# Swapping side chains on a minibinder against a DUF1273 protein

The target was a DUF1273 domain-containing protein from Oscillospiraceae. Its site combined a helix and loop near the start of the chain with strands, loops and a helix near the end.

Target sequence: MYKFFLDITIKTGYNMLTTISKGREIMKCGFIGHRDSVGIEREIYVCISELMKKGVNEFYSGGMGNFDKMCERTVKKLNGKIIFVPYNTKQVKLIDKLWYDDIVYPFSNKEYSKYDIPNRNKWLVDNSDVLICHVYKNGGAKNTLIYAEKKNKKIFYI

Starting minibinder, 65 residues: SEEEKERLKKEAFEAAVKKHKELIKEMQRKFREGDSEKAYKEYKRAKDKLLDESYKKLEEIEKLN

Predicted structure:
């Protein structure tokens, strides 16, 4: 038992003894990772599977790269709900809406801004109860992770 | 006794979790200071070492009389 718990906890950041609760509200998990992330599908699968066993069944994705795509595929395999969080209306026009179970718009206008992606990322963090991340270099994912840490979010580090 | 082994295994697990949290904090500090790729590689190496050492500790506890 403890060897399995240790393996999961150290490899994914997910502690098998973790208590995750928000009363009867549906818990949400967000994804933070690089567009070129590869080779961690097993760790993602284990982490998402364990979160879903604990009642986390709705997942926010920004839809922007391979980490997000690996997570989305895993959620769909496990019959979870993936919710797309676009950064502006241009992104909405470019995605396969049939792939996602829902779309949540974090912006109130259709004007494009250089802040669209950072603002979406902050919204995603703010509205997630837990986060999973694979962040290993500079870039937007690192900035998002730093924001999530500043907000004292529960984060599982792969 | 088996009860004592279980207690020792739980303590070893909790110690590993605590050390893992400290490795994450050290990586986060180094991220903010500069070379994120180097910091992540060091974290992964330290994490793998922690896992190996912790497995050995659990095995030692299981072999106790």

All structures and binding effects described here came from computation, and none was measured in an experiment. Each trial applied one or more swaps to the best design so far, called the reference. Residues belong to the binder unless identified as the target's.

## Trial 1: V17→P and Q28→E

With V17→P and Q28→E in the first helix, predicted binding was weaker. Neither this variant nor the starting design could be placed reliably on the target, so contacts offered no explanation. Proline tends to disrupt helices, but its effect could not be separated from that of the added charge.

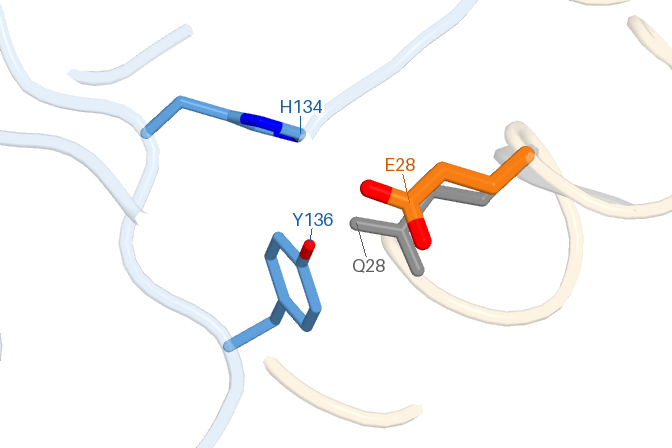
Q28→E near target H134 and Y136, with the old binder laid onto the new pose, the old side chain gray, the new one orange and target residues blue. Here and below, any dashes link polar atoms that lie close in one sampled model; only those that persist from model to model count as bonds in the text.

## Trial 2: S36→Q and K47→F

The second-helix pair S36→Q and K47→F was predicted to be harmful. One swap lengthened a polar side chain, and the other traded a positive charge for an aromatic ring. The binder's placement remained too uncertain to say which mattered.

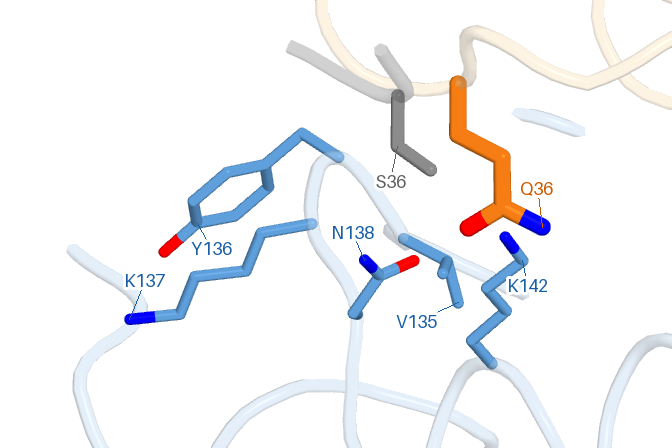
S36→Q with target V135, Y136, K137, N138 and K142.

## Trial 3: I24→L, R32→G and K47→L

Combining I24→L, R32→G and K47→L weakened the modelled interaction. There was again no dependable pose to inspect. Glycine may have loosened the end of the first helix, though the variant also lost two positive charges.

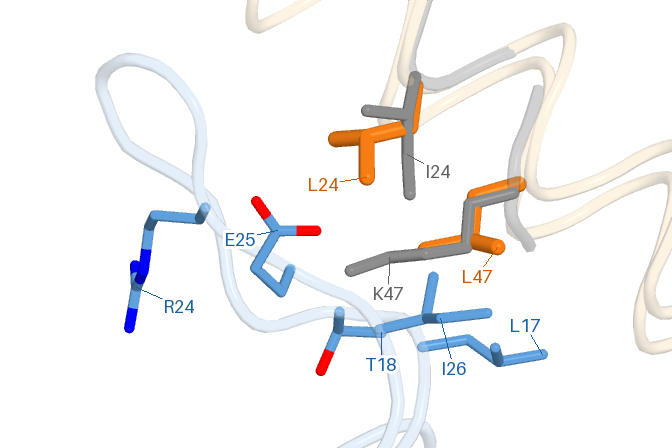
K47→L and I24→L near target L17, T18, R24, E25 and I26, with the old binder laid onto the new pose.

## Trial 4: Y40→A

On its own, Y40→A made predicted binding weaker. It reduced a large aromatic side chain in the second helix to a methyl group. The tyrosine therefore seemed useful, although neither model established what it touched.

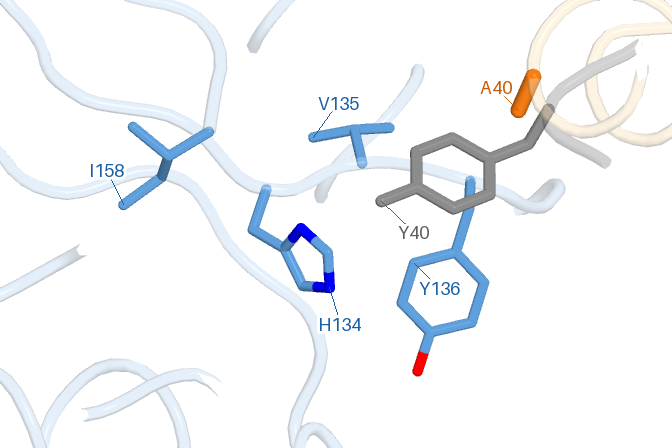
Y40→A beside target H134, V135, Y136 and I158.

## Trial 5: E37→I

E37→I, early in the second helix, was predicted to be harmful. Glutamate generally suits the start of a helix better than branched isoleucine does, which was one possible reason. No trustworthy contacts were available to suggest another.

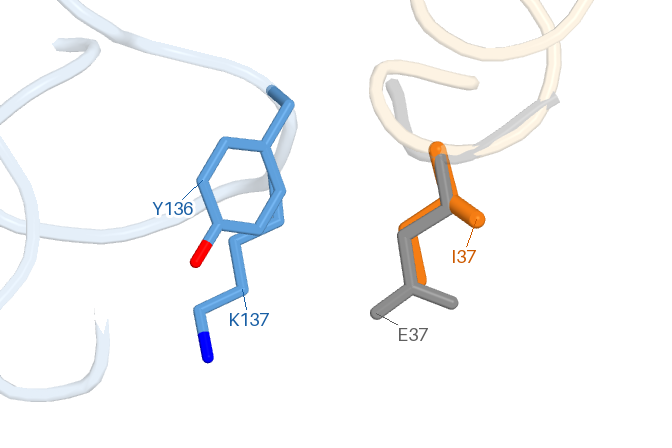
E37→I beside target Y136 and K137.

## Trial 6: F31→Y, Y40→I and Y43→M

The modelled interaction got weaker with F31→Y, Y40→I and Y43→M. The first helix gained a hydroxyl while the second lost two aromatic rings. The outcome fitted the earlier cost of removing Y40, but the pose was unresolved and any of the swaps could have contributed.

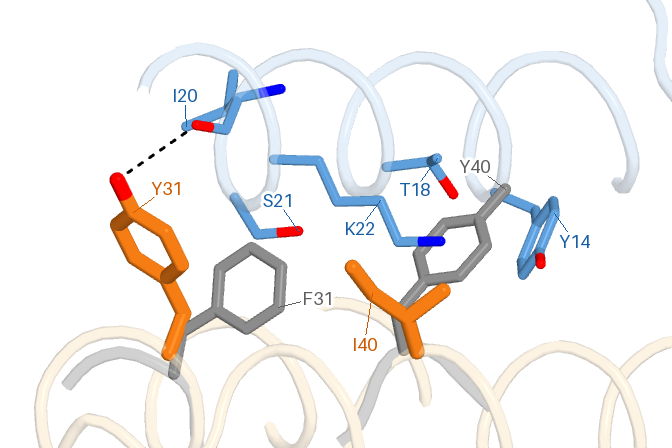
F31→Y and Y40→I near target Y14, T18, I20, S21 and K22, with the old binder laid onto the new pose.

## Trial 7: E6→K

Reversing a charge with E6→K left predicted binding about the same. The new lysine, early in the first helix, made no consistent contact with the target, which may explain why it mattered so little.

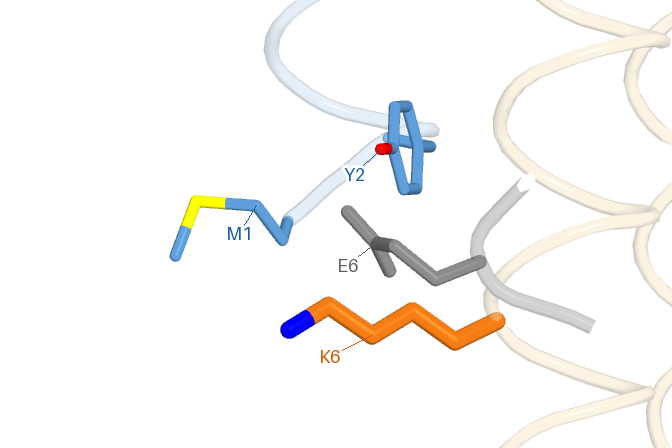
E6→K with target M1 and Y2.

## Trial 8: K47→E

K47→E was predicted to be harmless, with no clear benefit. The pose was uncertain before and after, but tolerance of the opposite charge suggested that this second-helix position did not need to be positive. The starting design was still the reference.

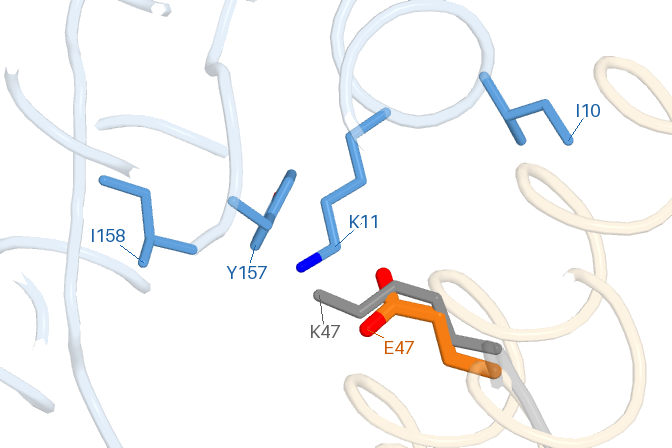
K47→E with target I10, K11, Y157 and I158.

## Trial 9: F13→Y and Y43→W

With F13→Y and Y43→W, predicted binding was far stronger, and this variant became the reference. The binder now had a well-defined pose. In the first helix, Y13 nestled among target Y2, F5, L6, T9, M16 and L17, forming hydrogen bonds to target T9 and the backbone of target M16. In the second, W43 lay against target Y157 and I158.

The two rings thus engaged opposite ends of the target's sequence. Both patches offered aromatic and aliphatic surfaces, which plausibly suited broad side chains able to shield them from water. This trial alone could not divide the credit.

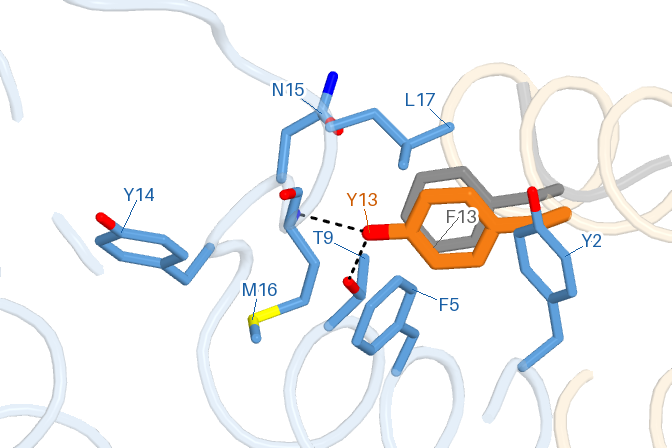
F13→Y among target Y2, F5, T9, Y14, N15, M16 and L17.

## Trial 10: Q28→L

Q28→L in the first helix was predicted to be helpful and was carried forward. Glutamine had touched target E149 and hydrogen-bonded to target E149 and Y157. Leucine gave up those bonds and rested against target L145, E149 and Y157. Nearby, F31 left target Y136 and gained target L145, while Y40 reached target V135.

An interface hydrogen bond often yields little net energy, because both partners must first give up bonds to water. Covering the target's nonpolar surface was probably worth more here.

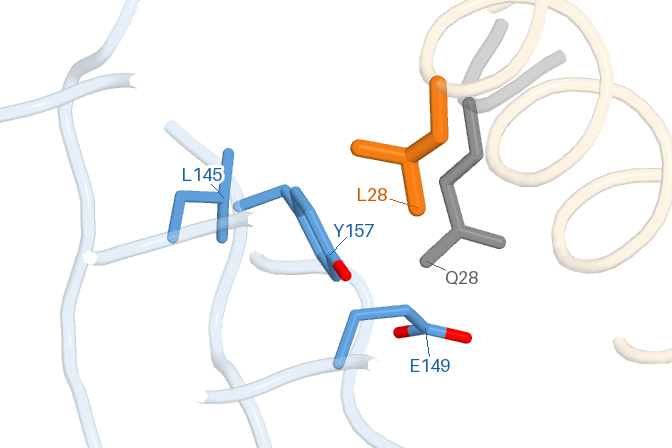
Q28→L against target L145, E149 and Y157.

## Trial 11: F31→M, D52→E and S54→T

The modelled interaction got stronger with F31→M, D52→E and S54→T, and all three entered the reference. At the end of the first helix, M31 kept phenylalanine's contacts with target V135 and K142, including the backbone hydrogen bond to the latter, but lost target L145. In the second helix, T54 touched target L6 as serine had, and position 52 had no lasting partner in either form. S36 lost a hydrogen bond to target K142 and gained contact with target N138.

Flexible methionine may have fitted more comfortably, or threonine's extra methyl may have covered target L6 better. The contacts did not single out a cause.

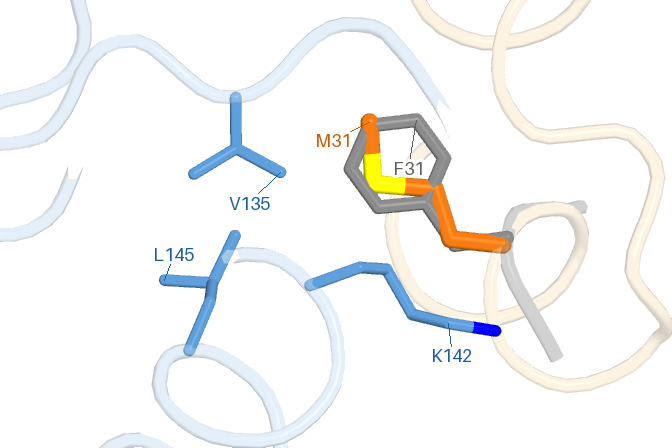
F31→M with target V135, K142 and L145.

## Trial 12: Y13→F

The reversal Y13→F left predicted binding essentially unchanged, and the reference kept tyrosine. Phenylalanine lost the hydrogen bonds that Y13 by then made to target T9 and N15, but still sat against target Y2, F5, L6 and L17. It also touched target N15, which V17 no longer reached.

The hydroxyl thus appeared dispensable. By inference, Y43→W had supplied most of the gain in trial 9, although other positions had changed since.

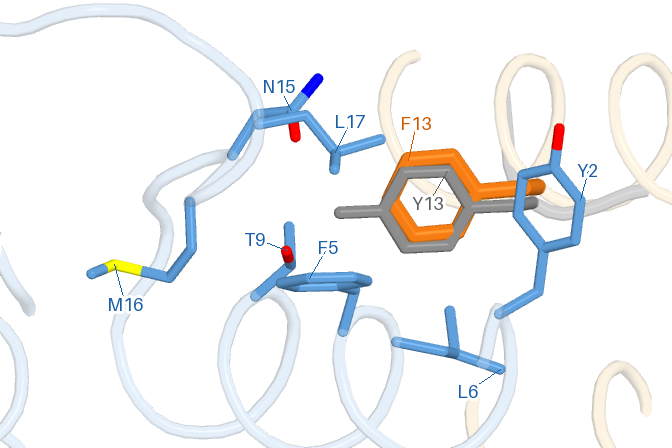
Y13→F among target Y2, F5, L6, T9, N15, M16 and L17.

## Trial 13: H20→N

H20→N was predicted to be harmless but offered no advantage, so it was not adopted. From the middle of the first helix, both histidine and asparagine touched target I10. That contact apparently did not require a ring.

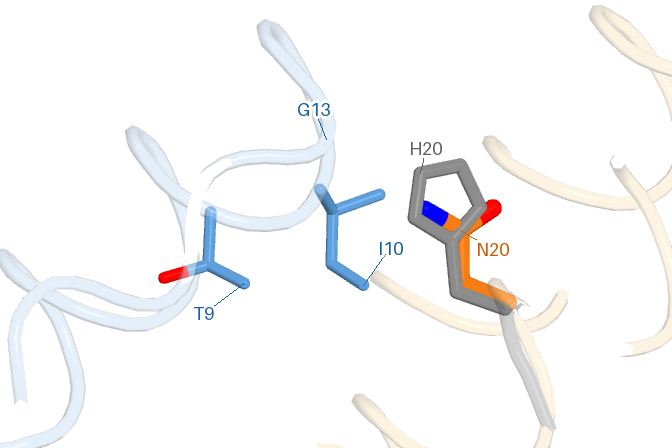
H20→N near target T9, I10 and G13.

## Trial 14: H20→T, R32→Y and Y55→E

Predicted binding was weaker after H20→T, R32→Y and Y55→E. Position 20 shifted from target I10 to target G13. Y32 still met target I146 but could not reproduce arginine's salt bridge with target E149.

Late in the second helix, Y55 had leaned on target K3 and L6 and hydrogen-bonded to target D7 and the backbone of target K3. Glutamate lost all of this and put a negative charge near the acidic target D7. Repulsion and the lost contacts were plausible costs, and gains elsewhere, including a hydrogen bond from S36 to target K142, evidently did not compensate.

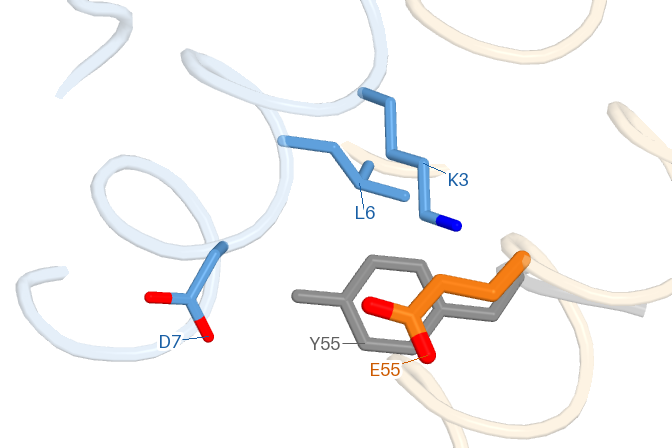
Y55→E beside target K3, L6 and D7.

## Trial 15: E37→W and Y55→Q

Together, E37→W and Y55→Q were predicted to be harmful. Position 37 moved from target K137 to target Y136, adding a hydrogen bond between the backbones, and S36 lost its packing against target N138. Q55 held none of tyrosine's contacts.

Because glutamine is neutral, the result suggested that losing Y55 could be costly even without charge repulsion. However, replacing E37 had been unfavorable in trial 5, so either swap might have been responsible.

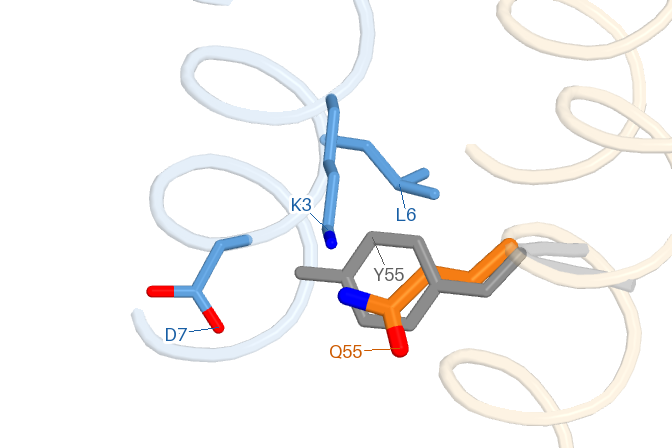
Y55→Q beside target K3, L6 and D7.

## Trial 16: I24→M, L28→I and L58→S

The modelled interaction got far weaker with I24→M, L28→I and L58→S. M24 kept target Y157 and added target G13, while I28 had the same partners as leucine. L58 had only grazed target Y2, K3 and L6, and serine made no stable contact. Elsewhere, K9 lost target Y2, and the salt bridge from R32 to target E149 disappeared.

These modest changes did not fully explain so large a drop. Isoleucine's branching near the backbone might have disturbed the fit, or serine might have undermined the binder's own helical packing.

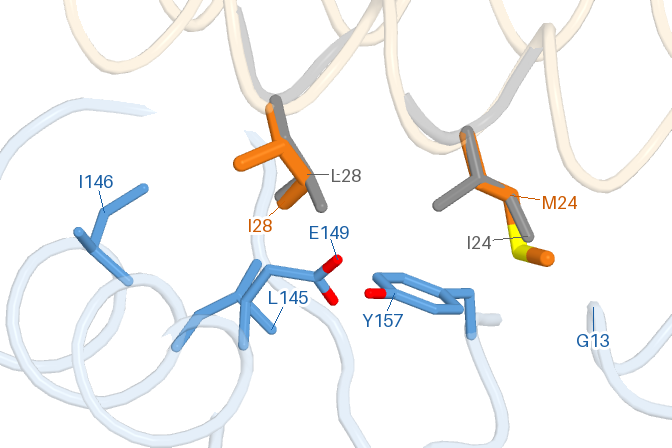
L28→I and I24→M with target G13, L145, I146, E149 and Y157.

## Trial 17: R32→K and K38→E

R32→K and K38→E made little difference to predicted binding, and the reference stood. Lysine preserved both of arginine's roles, lying against target I146 and pairing with target E149. A long side chain with a positive tip seemed sufficient. Position 38 had no regular target partner with either charge.

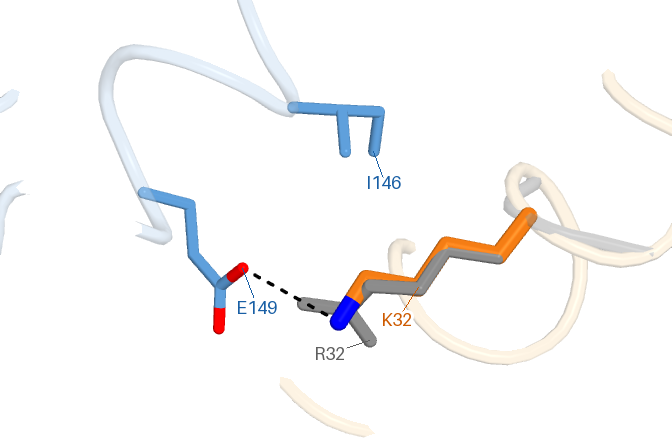
R32→K with target I146 and E149.

## Trial 18: I24→R and L51→A

The pair I24→R and L51→A was predicted to be very harmful. R24 still touched target Y157, and added contact with target Y14 and a hydrogen bond to the backbone of target T12. In the second helix, A51 kept target I10 but no longer reached target L6. K9, K10 and Y13 all lost target Y2.

Losses so far from the swaps suggested that the binder had shifted. Placing a charge in a nonpolar position or shrinking the leucine could each have caused this, and new hydrogen bonds did not make up for it.

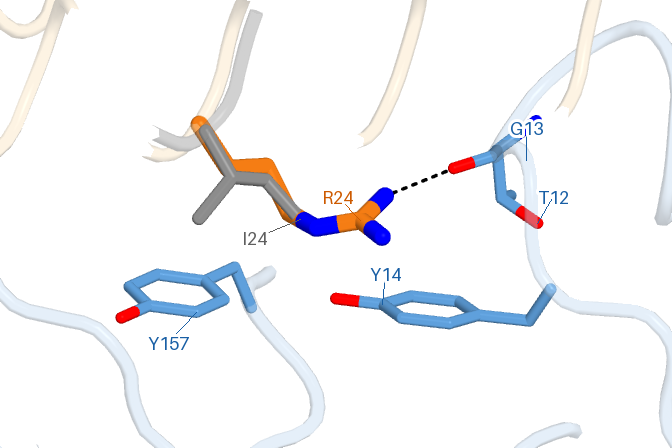
I24→R with target T12, G13, Y14 and Y157.

## The final design

The best design overall came from trial 11. It carried F13→Y, Q28→L, F31→M, Y43→W, D52→E and S54→T. Its interface was modelled with confidence, and its predicted binding was far stronger than that of the starting design.

Final sequence: SEEEKERLKKEAYEAAVKKHKELIKEMLRKMREGDSEKAYKEWKRAKDKLLEETYKKLEEIEKLN

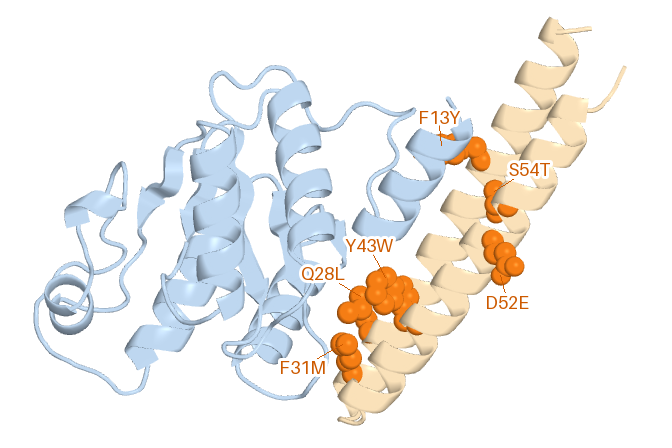
The whole final complex, with the target pale blue, the binder pale orange and side chains that differ from the start as orange spheres.

## What this target wants from a binder

The predictions favored nonpolar coverage of both parts of the site. Around target Y157, I158 and L145, that meant tryptophan at 43 and leucine at 28, the latter being the only gain isolated by a single swap. I24 and M27 also bordered target Y157, and M31 covered target V135 and K142. Tyrosine at 40, preferred over alanine, lay along target H134, V135, Y136 and I158.

Along the target's N-terminal helix, the favored design placed an aromatic ring at 13, where tyrosine and phenylalanine served about equally, together with L51, T54 and Y55. At 32, either arginine or lysine paired with target E149. Positions 6, 20, 38 and 47 each tolerated a polar or charged replacement, though 6 and 47 were tried only before the pose was settled.

The predictions argued against removing the ring at 40 or putting isoleucine at 37. Less directly, since the swaps came in groups, they discouraged proline or glycine in the first helix, arginine at 24, isoleucine at 28, small side chains at 51 and 58, and replacing Y55, particularly with an acid beside target D7.